# Mutating a helical minibinder against YbeY

Target, the endoribonuclease YbeY from Pseudomonadota: MRASPESTPERLVIQRVHDGPEVPADELFSRWVDVALADLDDVGLVLRVVGEDEGRELNRQWRDRDHATNVLSFPADLPPGTPWRFLGDIVLCAPVIAREAEAQGKPLLWHWAHLVIHGILHLLGFDHMTPDQAGEMESREVELLRTLDISDPYISIDD

Starting binder: SIEEEFRRRIEELTDRYFKIKRERGSEEEAEEVFNALLDALEDLVRNSSRFDDVDVFGKFAAELLILLGAAYALIEEIRRR

The site combined target strands (including V13, Q15, R48 and D89), helices (E54, E57, L58) and loops (D77, L78, W84, F86). The binder's first helix faced the Q15/R48/D89 side, while its third lay along V13, F86 and L78.

All structures and outcomes here were computed, with no experimental check. Mutations are always in the binder, and each mutant was compared with the baseline, the best design up to that point.

## 1. G69→A and A73→S

G69→A with A73→S was predicted to be favorable for binding. In helix 3, G69 had only grazed the target's W84 and F86, whereas alanine packed against both. S73 kept the contact with target L78 and added F86. Fuller coverage of this hydrophobic patch plausibly helped, as might alanine's helix preference. This mutant became the baseline.

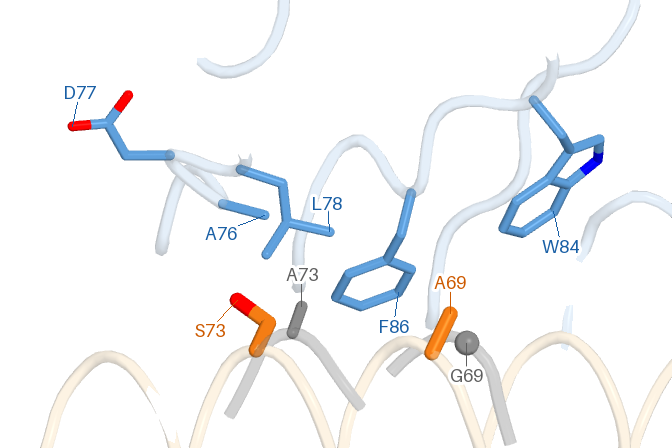
G69→A and A73→S near target L78, W84 and F86, with old side chains gray, new ones orange and target residues blue. In every panel, a dashed line is a polar contact in that particular model; some don't hold up in repeat predictions, and the text doesn't count them.

## 2. F18→M and I66→V

With F18→M and I66→V, predicted binding went down sharply. In helix 1, F18 had packed against the target's V46, R48 and D89, and methionine lost V46. In helix 3, the shorter valine lost target L12. Both changes thinned the nonpolar packing, and either could have been responsible.

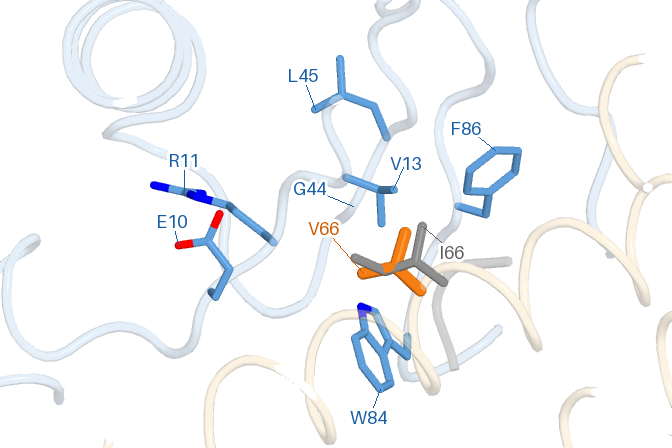
I66→V among target R11, V13, W84 and F86.

## 3. Y17→F and R22→K

There was reason to expect much weaker binding from Y17→F with R22→K. Without its hydroxyl, residue 17 lost the hydrogen bond to the target's D89. Lysine still lay against target E54, E57 and L58 and avoided arginine's close approach to the like-charged R48, but it lost the E54 salt bridge.

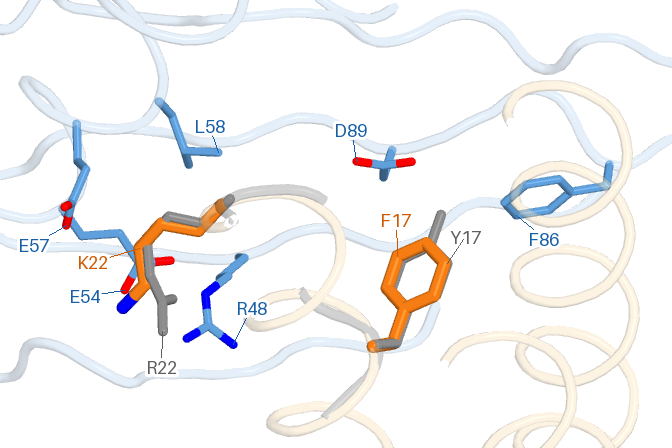
Y17→F and R22→K with target E54, E57, L58 and D89.

## 4. Y17→F and A70→D

Y17→F with A70→D was computed to be highly unfavorable, and the binder had no reliable placement. Beyond removing the hydroxyl again, this put a charge where A70 had touched the target's F86, probably a poor environment for a carboxylate.

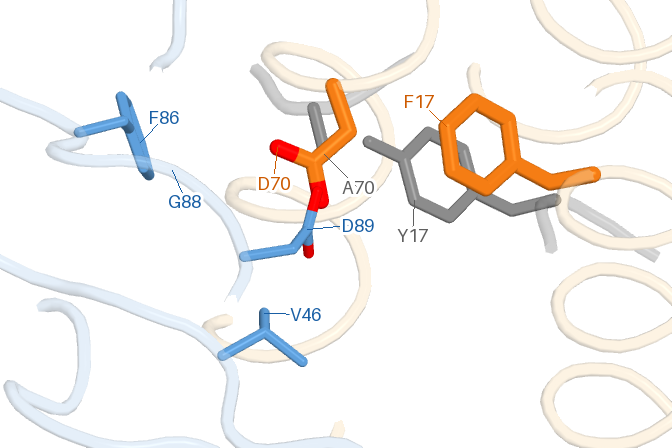
Y17→F and A70→D near target F86 and D89.

## 5. R24→M and I66→T

Making R24→M and I66→T lowered predicted binding. Loop residue 24 only brushed the target's Q61 either way. Threonine hydrogen-bonded to the backbone of target R11 and reached G44 and L45, but gave up L12 and W84. The new bond apparently did not make up for isoleucine's fit.

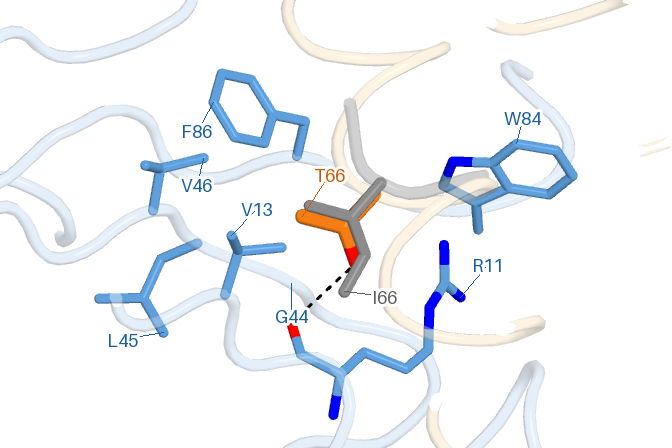
I66→T beside target R11, V13, L45 and F86.

## 6. F18→N and E77→I

F18→N with E77→I was expected to weaken binding greatly, and the pose became uncertain. Asparagine replaced the ring over the target's V46 with a small polar group, while isoleucine replaced a helix 3 glutamate lying against target W62. Their effects could not be separated.

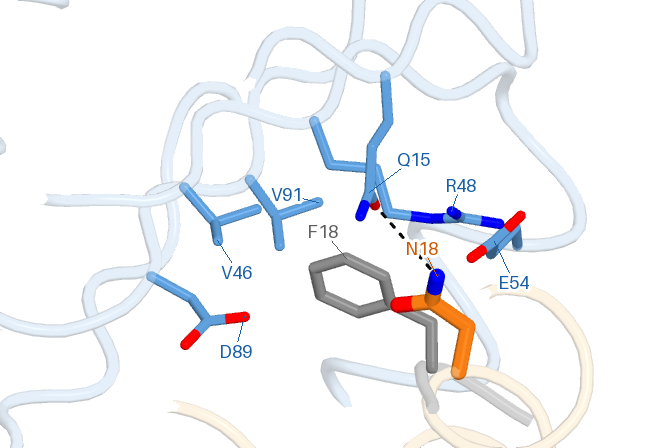
F18→N near target V46, R48 and D89.

## 7. Y17→L and E63→Q

Y17→L with E63→Q was unfavorable for predicted binding. Glutamine packed on the target's V13 just as glutamate had, but leucine made no lasting contact, and the binder's F18 slipped off target V46. This suggested that tyrosine's bond to target D89 helped seat helix 1.

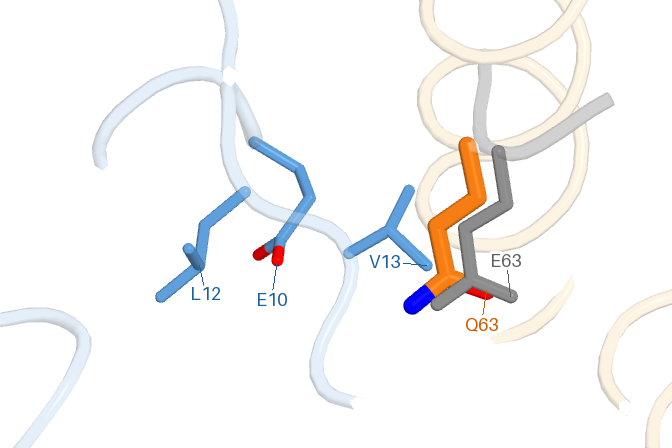
E63→Q beside target E10, L12 and V13.

## 8. K21→E and S73→G

With K21→E and S73→G, modelled binding fell steeply and no dependable pose remained. K21 had formed a salt bridge with the target's D89, packed against W62 and F74, and hydrogen-bonded to the W62 backbone. Glutamate would likely repel D89, while glycine removed the side chain touching target L78 and F86.

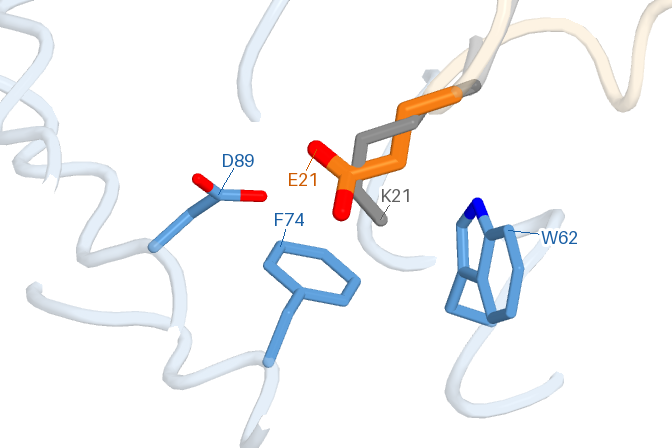
K21→E overlaid on the baseline pose, with target W62, F74 and D89.

## 9. F18→L and R80→A

The prediction gave reason to expect far weaker binding from F18→L with R80→A, again without a settled pose. R80 had only skimmed the target's D77 in the baseline, making F18 the likelier cause. Leucine is hydrophobic too, but lacks the flat face that lay against target R48.

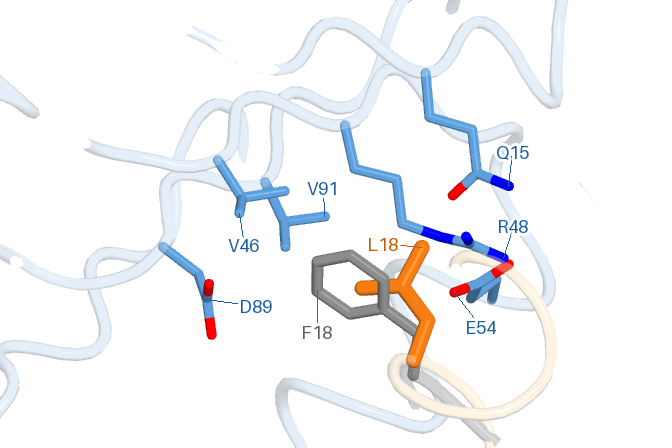
F18→L overlaid on the baseline pose, near target V46, R48 and D89.

## 10. T14→V and I66→S

T14→V with I66→S was predicted to be very unfavorable. Valine preserved the helix 1 contact with the target's Q15. Serine, like threonine, bonded to the backbone of target R11, but of isoleucine's packing partners it kept only F86, probably leaving the hydrophobic patch underfilled.

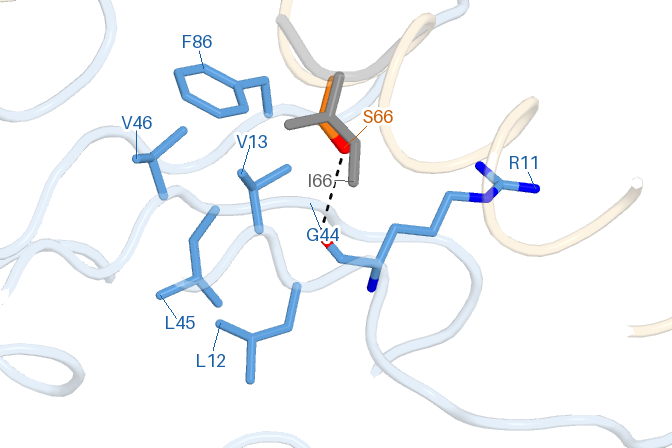
I66→S near target R11, V13 and F86.

## 11. F18→V and E77→Q

Making F18→V and E77→Q cut predicted binding severely and left the placement unresolved. Glutamine was a modest change beside the target's W62. Valine, short and less suited to a helix, seemed unlikely to span target V46, R48 and D89.

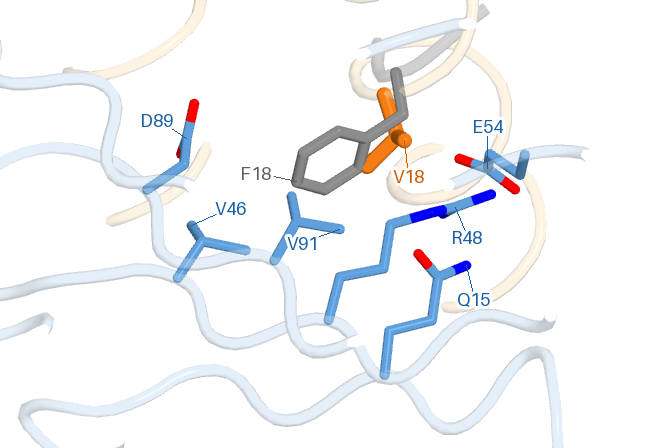
F18→V overlaid on the baseline pose, near target V46, R48 and D89.

## 12. D15→Q and E63→I

D15→Q with E63→I was expected to make binding much weaker, and it yielded no trustworthy pose. The binder's D15 had hydrogen-bonded to the target's Q15 and paired with R48, a salt bridge that neutral glutamine cannot form. Isoleucine against target V13 may also have contributed.

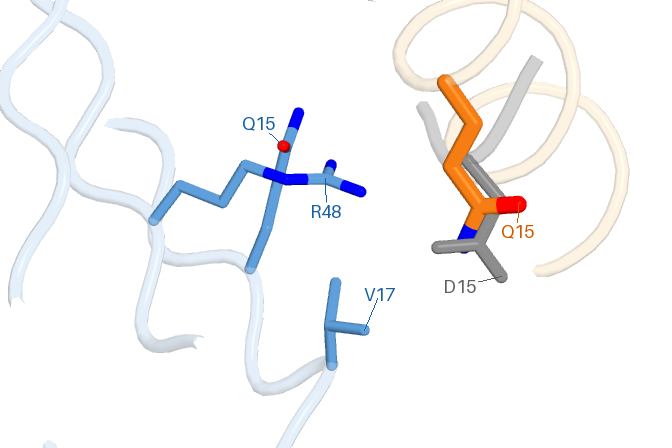
D15→Q near target Q15, V17 and R48.

## 13. R22→K and A70→L

R22→K with A70→L was strongly unfavorable in the prediction. Lysine's salt bridge went to the target's E57 instead of E54. Leucine contacted target V46 and G88 instead of F86, and the binder's I66 and A69 both lost target W84. The extra bulk may have displaced helix 3.

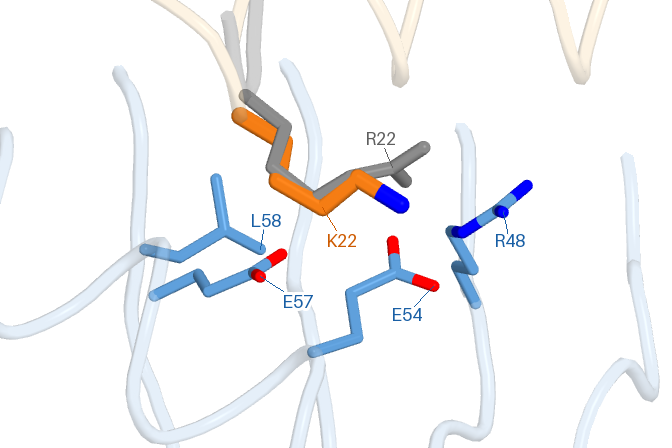
R22→K among target R48, E54, E57 and L58.

## 14. F18→Y and I66→Y

With F18→Y and I66→Y, computed binding dropped a long way. Y18 hydrogen-bonded to the target's D89 but left V46, which Y66 now touched. Helix 1 also lost contacts with target Q15 and the salt bridge to R48, suggesting that the larger side chains shifted the binder.

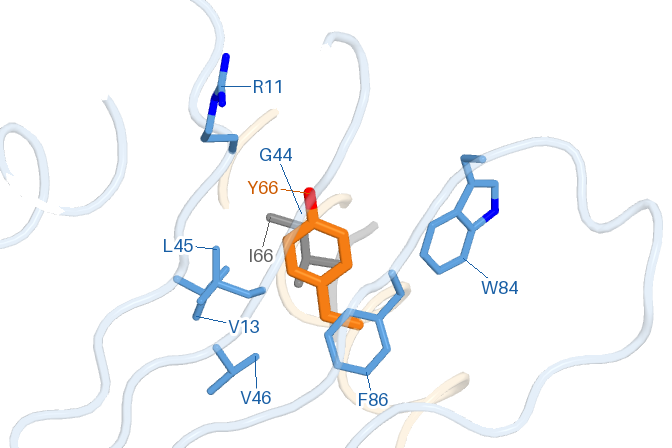
I66→Y among target V13, V46, W84 and F86.

## 15. E76→R and E77→H

There was reason to expect much stronger binding from E76→R with E77→H. In helix 3, E76 had made no stable contact. Arginine formed a salt bridge with the target's D77, hydrogen-bonded to its backbone and packed along L78 and P79. Histidine kept the contact with target W62.

Swapping an acid for a base beside an acidic loop residue was the natural explanation, though histidine's share was not isolated. This mutant became the baseline.

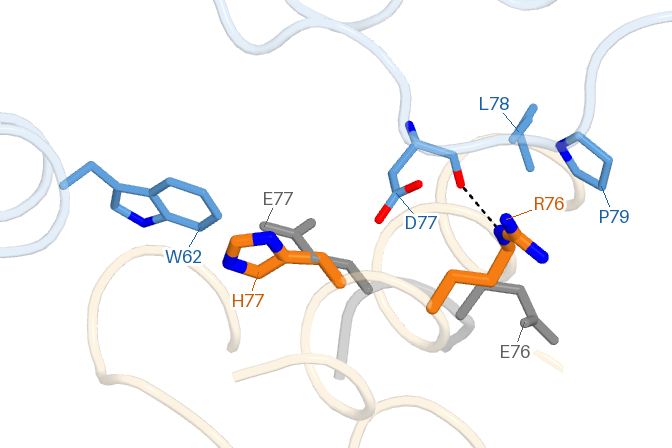
E76→R and E77→H with target W62, D77, L78 and P79.

## 16. Y17→M and A62→L

Y17→M with A62→L was modelled as unfavorable for binding. Methionine lost both the hydrogen bond and the packing with the target's D89, and the binder's K21 came off target F74. In helix 3, leucine made less contact with target E10 than alanine had, despite its size.

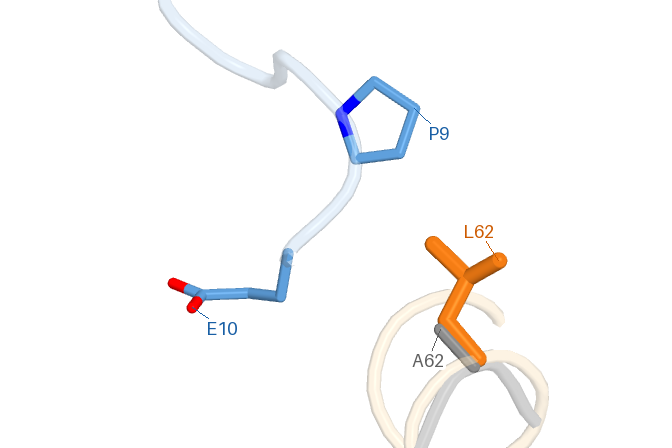
A62→L beside target P9 and E10.

## 17. F18→H and I66→W

Making F18→H and I66→W reduced predicted binding drastically. Histidine hydrogen-bonded to the target's Q15 and R48 but stopped packing on V46, D89 and V91. Tryptophan bonded to the backbone of target E10 but lost R11 and L12. The binder's D15 also lost its bonds to target Q15 and R48, so the new polar contacts came at the expense of existing ones.

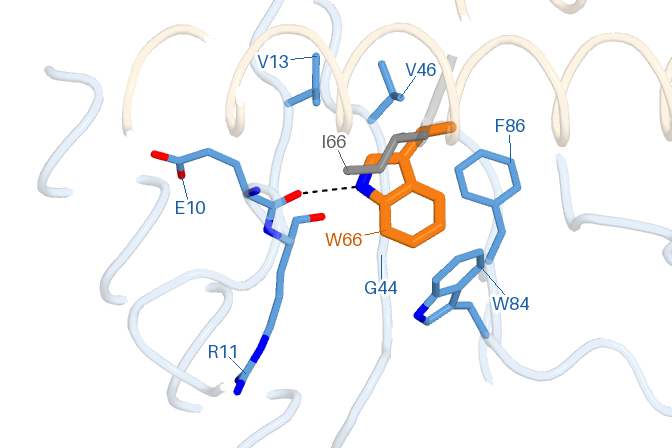
I66→W among target E10, V13, W84 and F86.

## 18. F18→L and K21→R

F18→L with K21→R was expected to weaken binding greatly, with no convincing pose. Arginine kept the positive charge, though it may have fitted poorly among the target's W62, F74 and D89. Since F18→L had also appeared in an earlier poor mutant, arginine's own effect remained unclear.

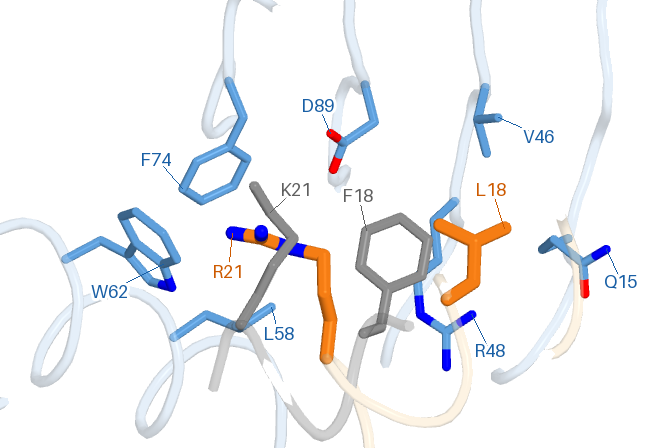
F18→L and K21→R near target V46, R48, W62, F74 and D89.

## What the predictions favored

The best design was mutant 15, carrying G69→A, A73→S, E76→R and E77→H. It had a confidently modelled interface and was predicted to bind far better than the start.

Final binder: SIEEEFRRRIEELTDRYFKIKRERGSEEEAEEVFNALLDALEDLVRNSSRFDDVDVFGKFAAELLILLAAAYSLIRHIRRR

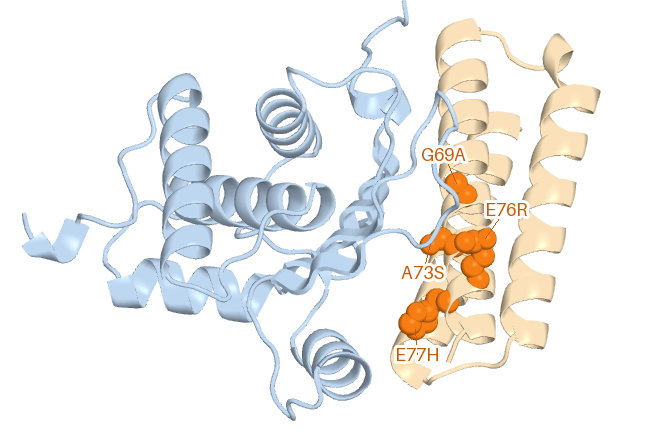
The final complex, with the target pale blue, the binder pale orange and the changed side chains as orange spheres.

Mutations came in pairs, so these preferences are inferences. On helix 1, the predictions favored phenylalanine at 18 over the target's V46, R48 and V91. Around it they favored complementary polar groups: D15 for target R48 and Q15, Y17 and K21 for target D89, and R22 for target E54 and E57.

On helix 3, they favored isoleucine at 66 against target V13, W84 and F86, followed by small side chains (A69, A70, S73) along the hydrophobic surface. Further on, they favored R76 facing target D77, with H77 against target W62.

The changes to avoid were replacing F18 or I66, even with similar residues, removing or reversing the polar groups facing target R48 and D89, and adding charge or bulk at binder position 70. New hydrogen bonds at 18 or 66 never rescued a mutant that had lost the original packing.